# Shaping a nanobody against lipoprotein LppV

The target is lipoprotein LppV from Mycobacteriaceae.

Target sequence: MTTTRALAALLATAALVIAGCNGGGGADGASGAGQDKPESPITNEDVPAMDIADLPDIEATRAQMIDLIERVRGEVSRLVPASAPWEWRREESRAGCERNGRQGVALYFAKLTSPHSFTDQEWNLALPAVQRLAAEAGLTSDTAMQNSAGAHDVRFTSDDGRELMFGSIEASLITGTIACRLSPGDKTP

Starting nanobody, numbered sequentially along its chain: QVQLQESGGGLVQPGGSLRLSCAASGFFFYGYDMRWYRQAPGEEREFVAFINENGIIINYADSVKGRFTISRDNGKNTLYLQMNSLKPEDTAVYFCVAQDDLYTLSWGQGTQVTVSS

Co-folded model of the target and the binder:
Amino acid sequence: MTTTRALAALLATAALVIAGCNGGGGADGASGAGQDKPESPITNEDVPAMDIADLPDIEATRAQMIDLIERVRGEVSRLVPASAPWEWRREESRAGCERNGRQGVALYFAKLTSPHSFTDQEWNLALPAVQRLAAEAGLTSDTAMQNSAGAHDVRFTSDDGRELMFGSIEASLITGTIACRLSPGDKTP
Amino acid sequence: QVQLQESGGGLVQPGGSLRLSCAASGFFFYGYDMRWYRQAPGEEREFVAFINENGIIINYADSVKGRFTISRDNGKNTLYLQMNSLKPEDTAVYFCVAQDDLYTLSWGQGTQVTVSS
């Protein structure tokens, strides 16, 4: 199976489903009136909810998230063997940020992709396992970004600014972000 | 299937501002590099701005640098173009464009921006 097909499958998905959120009242921002979802942690000024000086630094948090992503890949591959193998695509990226008067770093993970499009049965089997792994890692809030037959895309987030994304449309994707954290040894106020 | 819907165009006087939005669905928006293009009547489509999938790498056409700002909100599947200090030569149909790793471009239907007295 070529990695080219995984990328092509990412292109070919046609599902407009804002999963079962009742986005009542989120009328502003992008002029959208009915589909109010939490912002990505990286753009949300209220996240992390605590002083970043009290959180693990970006490298420690990166290690935690890589472990989570690899555990998700492993368990999803076990439950849905047709999804293996998964391949990292694109590059991990970092951006400067400021929080609580402190300079920090935000991080976007590379994309872990599979060319396999999950059936709804496969999705219903895999999703609870991913939810459990995310919750064990402290990502206890979830939002379905897309949820219709053959098109599923879910975010798991924590108040400390970690985010895991898991989805299947024409292909499947595991990735995540880390909102602003300090660099190791960077303690400037 | 990639769906892109632009909004926010309209008629504005020189020196004015507009904010364009592009609502995206049917794909993993946060995995795509995004662009704005524009096309004036009788002319070729012209690059305006680029933003990579996570919003860290941003490029502008020289004609709009310092006046236009591209941004995205991956949690809302929305691309934006803030246009300030508008000039008559900015009059065009503006297109939201998604690019995948295979160089496939997906185009919105466009929104008209008209800058005139």

Nothing here is measured in the laboratory: structures and effects on binding are all model predictions.

## Across the CDR loops

What does G26L/F27L/T104S do to the starting design, our first baseline? The variant ranks far worse. In the binder's CDR1, Gly26 grazes target Gln146 and Phe27 makes a backbone hydrogen bond with it, while Thr104 in CDR3 has no steady partner. The model cannot place the variant reliably, and no single mutation can be blamed.

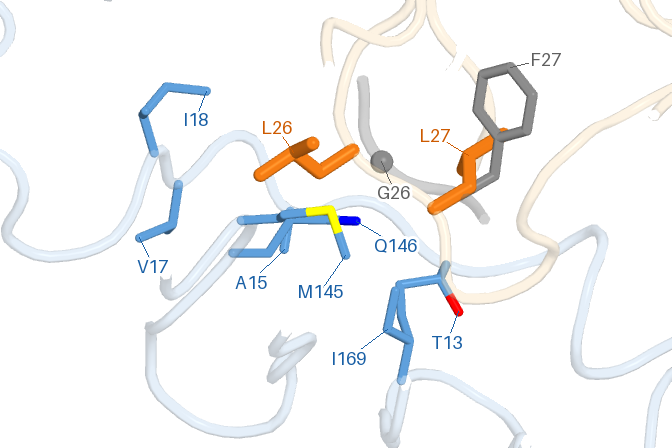
G26L/F27L laid onto the earlier pose near target Met145 and Gln146, with old side chains gray, new ones orange and target residues blue. Dashes in these pictures mark polar contacts in a single prediction; the description keeps to bonds found in a majority of the models.

How does F27Y/G31E/I56R/T104P fare? It is predicted to be very damaging. Binder Gly31 has a backbone hydrogen bond with target Arg90, and Ile56 in CDR2 rests against target Ser93, Ala95 and Tyr108. Charges may be awkward at these sites, but the variant has no trustworthy pose to check.

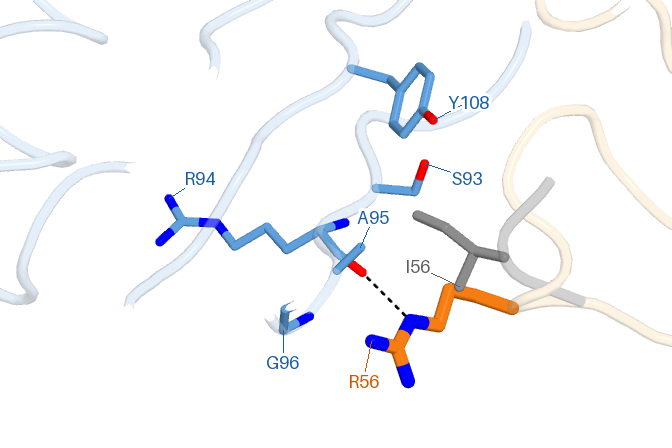
I56R beside target Ser93, Ala95 and Tyr108.

And F27M/Y30M/Y32F/E53S? By the model, it is far less likely to bind. The binder gives up Tyr30, which hydrogen-bonds to target Asp153, and Glu53, which forms salt bridges with target Arg90 and Lys111. Either loss might explain why no clear pose emerges.

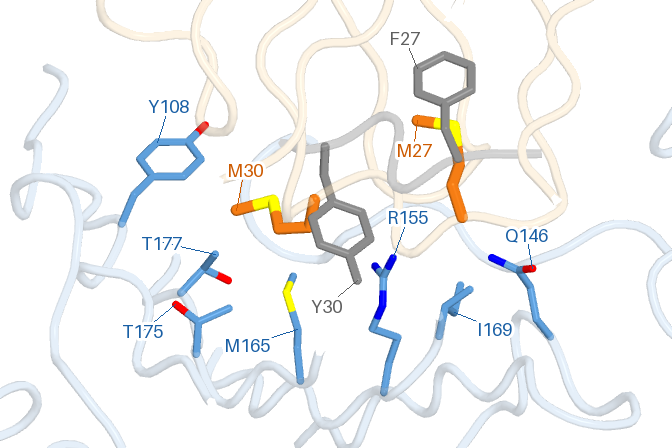
Y30M/F27M with target Gln146, Met165, Ile169 and Thr175.

## CDR1 and CDR2 against the target's strands

What happens with Y30W alone? It ranks worse. Besides bonding to target Asp153, binder Tyr30 lies against that residue and Met165, Leu173 and Thr175, all on strands. Tryptophan is larger and lacks the hydroxyl, so it may fit poorly in the loop as it stands. Its placement is uncertain.

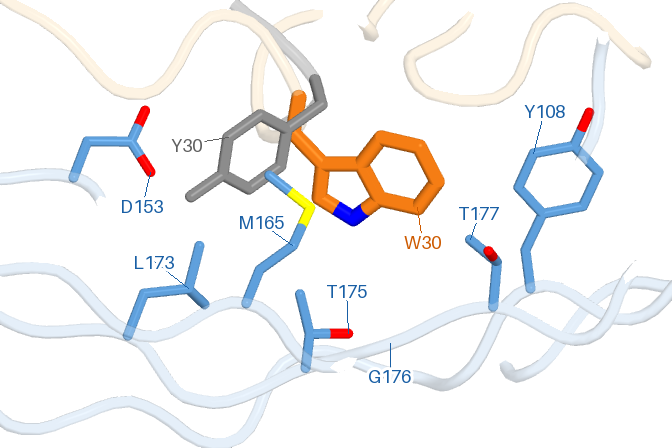
Y30W among target Asp153, Met165, Leu173 and Thr175.

Where does G26E/Y30K/N54T land? It is inferior by the score, with no dependable pose. A flexible, charged lysine replaces the ring at binder position 30, and threonine may disturb the way binder Asn54 leans on target Tyr108 and shares a backbone hydrogen bond with it. This round cannot separate those effects.

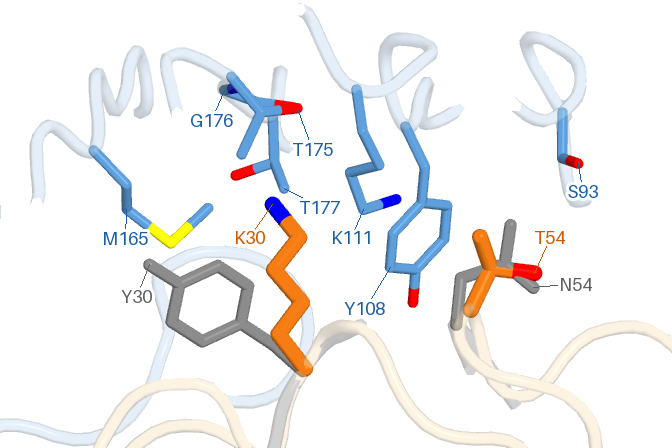
Y30K/N54T laid onto the earlier pose near target Tyr108, Lys111 and Met165.

What about F28I? It ranks better and becomes the baseline. Binder Phe28 touches target Asp153, Gly167, Ser168, Ile169, Ala171 and Leu173, whereas Ile28 keeps only Gly167, Ile169 and Leu173. The pose shifts, and binder Asp101 gains a salt bridge with target Arg89. A smaller hydrophobic side chain may let the whole nanobody settle more favorably, even with less local contact.

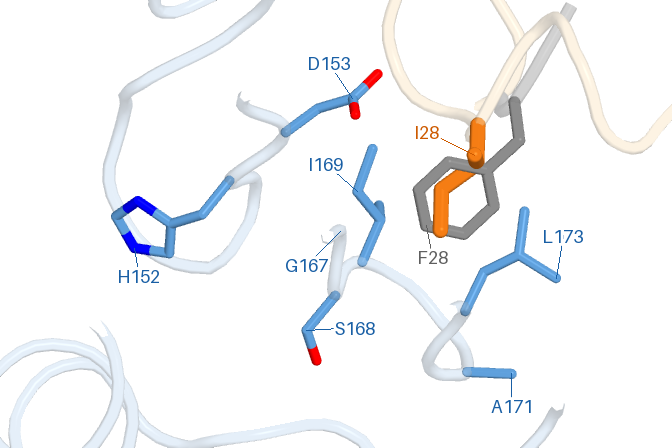
F28I beside target Gly167, Ile169 and Leu173.

How does Y30W behave with Ile28 in place? It ranks far worse than the new baseline. Binder Tyr30 still has its hydrogen bond to target Asp153 and its seat on the strands, and the variant again has no reliable pose. Trimming position 28 is evidently not enough to accommodate tryptophan.

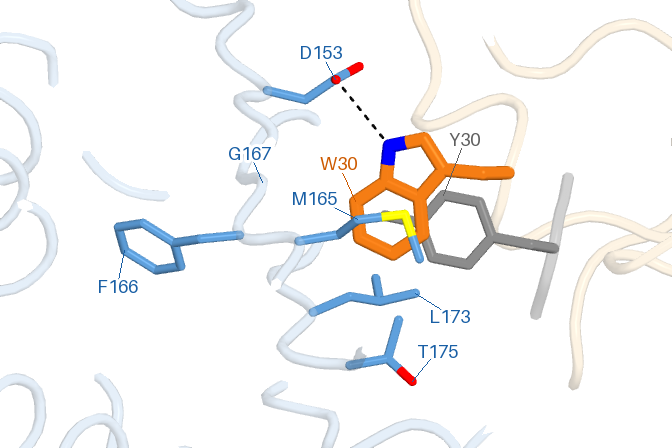
Y30W near target Asp153, Met165, Gly167 and Leu173.

What does Y30R do at the same site? It is predicted to diminish binding sharply. Arginine could in principle pair with target Asp153, but the model finds no convincing arrangement. Target Met165 and Leu173 probably prefer a ring to a charged group.

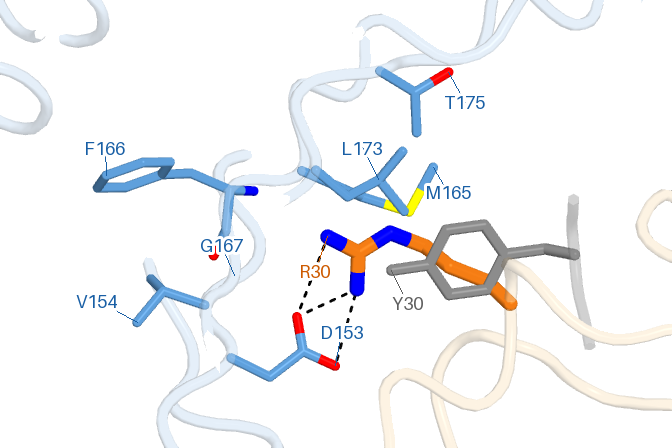
Y30R with target Asp153, Met165 and Thr175.

How is G26P received at the start of CDR1? It is far inferior by the score. In this baseline, binder Gly26 makes a backbone hydrogen bond with target Gln146. Proline has no amide hydrogen and restricts the backbone, so it may break that bond or bend the loop, though the new pose is too uncertain to tell.

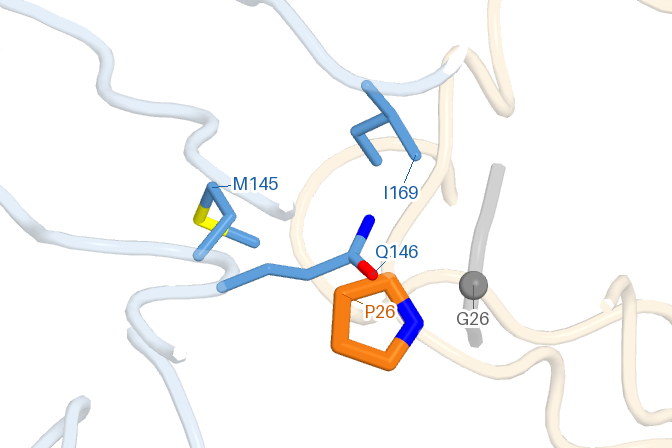
G26P laid onto the earlier pose near target Met145, Gln146 and Ile169.

What comes of I28L/Y30D/G31A/D101Y? The combination is predicted to be severely damaging, and cannot be placed with confidence. Binder Asp30 would bring a negative charge toward target Asp153, while replacing binder Asp101 removes salt bridges with target Arg89 and Arg90. Both are plausible costs, but neither is isolated.

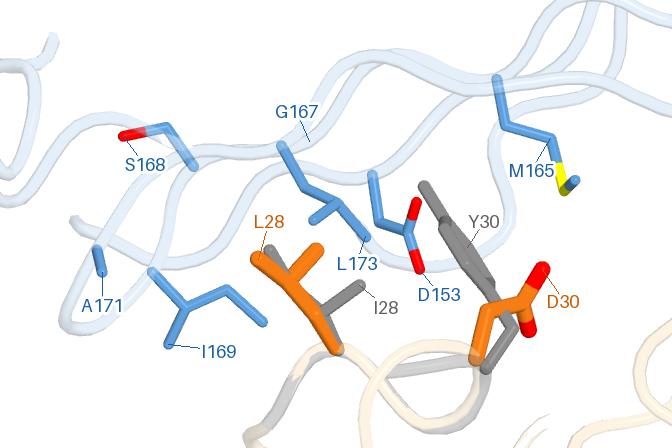
I28L/Y30D laid onto the earlier pose near target Asp153, Ile169 and Leu173.

And G26S/F27R/Y30H? This variant ranks far worse, with no settled pose. Binder Gly26 and Phe27 both have backbone bonds with target Gln146 that a reshaped loop might lose. Histidine is also smaller and more polar than tyrosine, and may cover target Met165 and Leu173 less well.

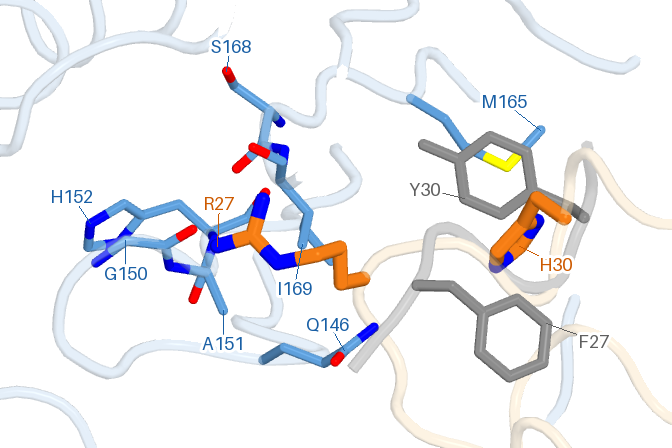
Y30H/F27R laid onto the earlier pose near target Gln146, Met165 and Ile169.

Over in CDR2, what does N54Y bring? The design becomes much less likely to bind, by the model. Binder Asn54 sits against target Tyr108 and, in this baseline, hydrogen-bonds to Lys111. Tyrosine may be too bulky to do the same, although there is no reliable structure to confirm it.

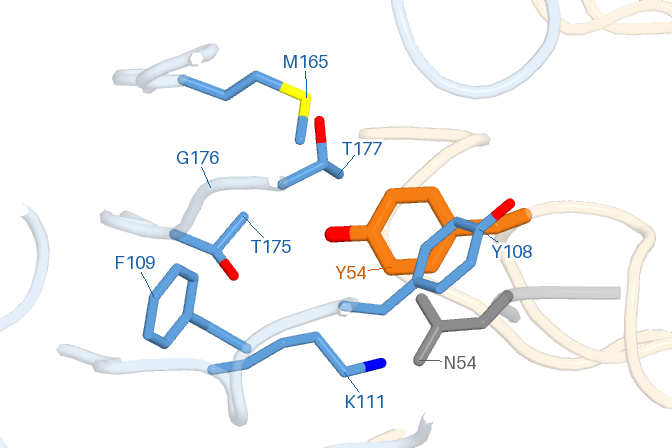
N54Y beside target Tyr108, Lys111 and Thr175.

## The strand surface and its edges

What happens with Y30W/G31L/Y32R/I58T? It ranks far better, and all these mutations are carried forward. Binder Trp30 gives up tyrosine's contacts with target Asp153 and Leu173, keeps Met165 and Thr175, and reaches Met145 and Glu163. Binder Leu31 retains the backbone bond with target Arg90 and adds a side chain against Lys111, Thr113 and Leu173.

Binder Arg32 forms a salt bridge with target Glu170, which Tyr32 only brushes, while position 58 has no steady contact before or after. Elsewhere, binder Ile28 leaves target Gly167 and gains a backbone bond with Glu170, and binder Asp101 loses its bridge to target Arg90.

Since Y30W alone ranks worse on both earlier baselines, its effect seems to depend on its neighbors. Perhaps Leu31 covers target Leu173 as tryptophan moves away, but the credit belongs to the set.

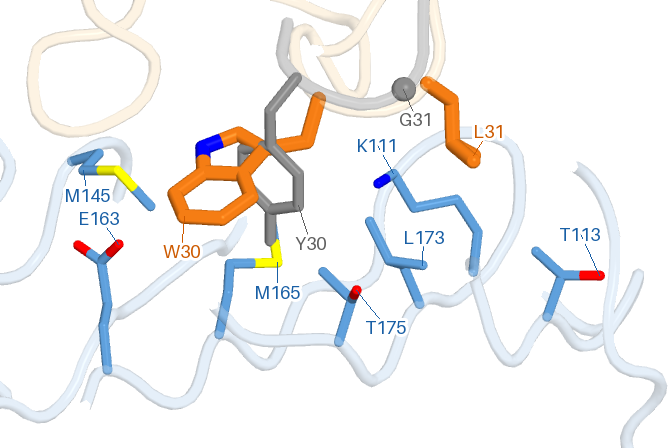
Y30W/G31L among target Lys111, Met145, Met165 and Leu173.

How does F27M/W30S/D33G/I56L compare with this baseline? It is predicted to diminish binding greatly, and yields no clear pose. Serine is too small to cover the surface under binder Trp30, and glycine removes the salt bridge between binder Asp33 and target Arg90. These are the likeliest causes.

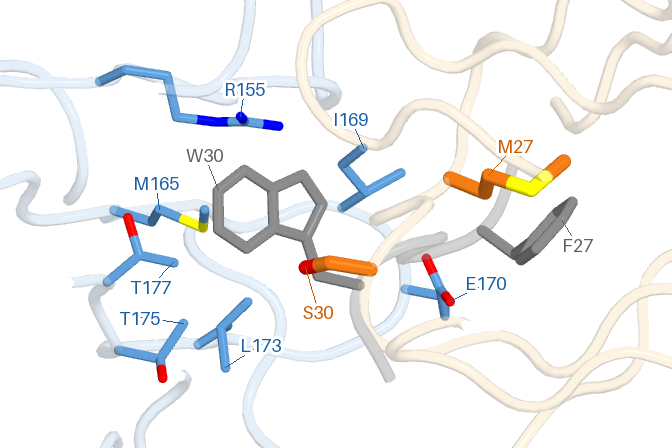
W30S/F27M near target Met165, Ile169 and Thr175.

What about I56L/L102S/Y103G? It is superior by the score and becomes the baseline. Binder Leu56 stays against target Tyr108 and trades Ser93 for Ala95. Binder positions 102 and 103 have no steady target contact in either design, so contacts do not explain any part they play. The result suggests that I56L is not the main problem in the previous round.

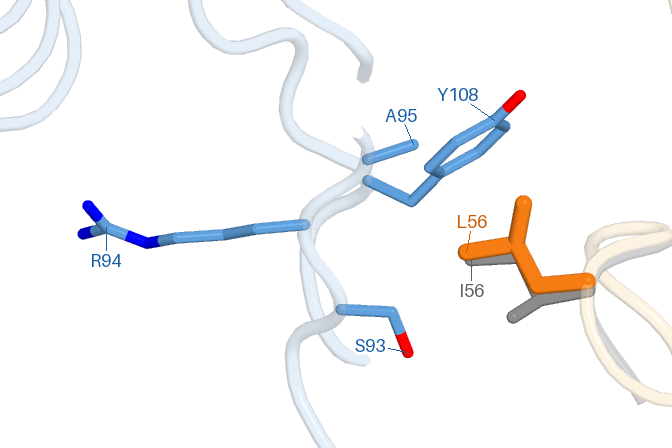
I56L near target Ser93, Ala95 and Tyr108, with the old binder laid onto the new pose.

What does I28D do? It is predicted to be highly damaging. Binder Ile28 nestles against target Ile169, Ser172 and Leu173, with a backbone bond to Glu170. Aspartate would put a charge on a largely nonpolar patch next to another acid, which may be why the model cannot seat the variant.

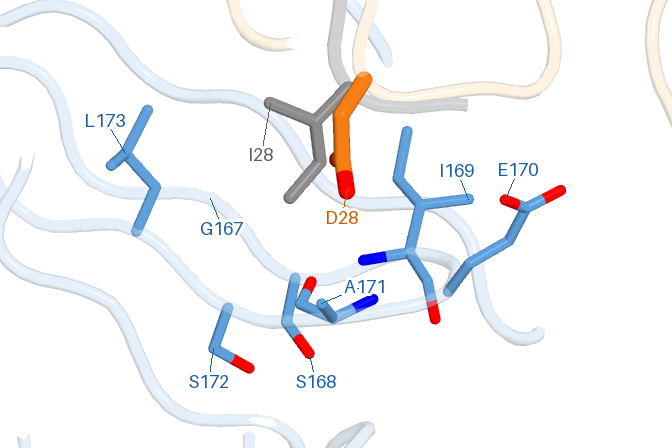
I28D beside target Ile169, Glu170 and Leu173.

And L31Y? It is predicted to be tolerated, ranking about the same, so the baseline keeps leucine. Binder Tyr31 preserves the backbone bond with target Arg90 and contact with Lys111 and Leu173, but leans on Arg90 instead of Thr113. As the pose shifts, binder Ile28 exchanges target Ser172 for packing against Gly167, Ser168 and Glu170, while binder Trp30 loses target Met145 and Glu163. The gains and losses may cancel.

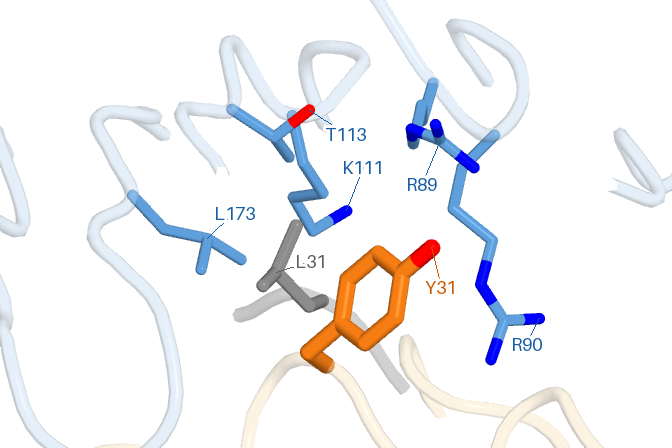
L31Y among target Arg90, Lys111, Thr113 and Leu173.

## The whole interface

The best design carries F28I/Y30W/G31L/Y32R/I56L/I58T/L102S/Y103G. It ranks far better than the start, and its interface is predicted with confidence.

Final sequence: QVQLQESGGGLVQPGGSLRLSCAASGFIFWLRDMRWYRQAPGEEREFVAFINENGLITNYADSVKGRFTISRDNGKNTLYLQMNSLKPEDTAVYFCVAQDDSGTLSWGQGTQVTVSS

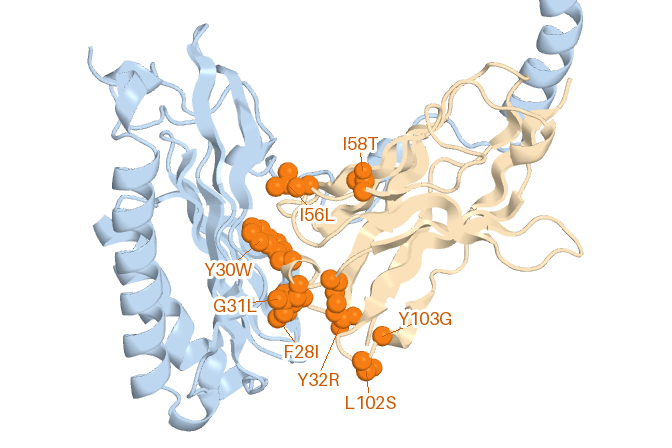
The final complex, with the target pale blue, the binder pale orange and side chains that differ from the start as orange spheres.

The predictions favor a hydrophobic center in the binder's CDR1: Ile28 against target Ile169 and Leu173, an aromatic ring at position 30 over target Met165 and Thr175, and leucine or tyrosine at 31. Tryptophan at 30 is favored only with its companion mutations.

Around that center, they favor complementary charges, pairing binder Arg32 with target Glu170, Asp33 and Glu53 with target Arg90, and Asp101 with target Arg89. Target Tyr108 is met by the binder's compact, polar Asn54 and an aliphatic residue at 56, while binder Gly26 and Phe27 hold target Gln146 through backbone bonds.

The model's clearest warnings are against proline at binder position 26, aspartate at 28, arginine or an unaccompanied tryptophan at 30, and tyrosine at 54. Replacing the binder's Asp33, Glu53 or Asp101 also looks risky, though that evidence comes only from combined mutations.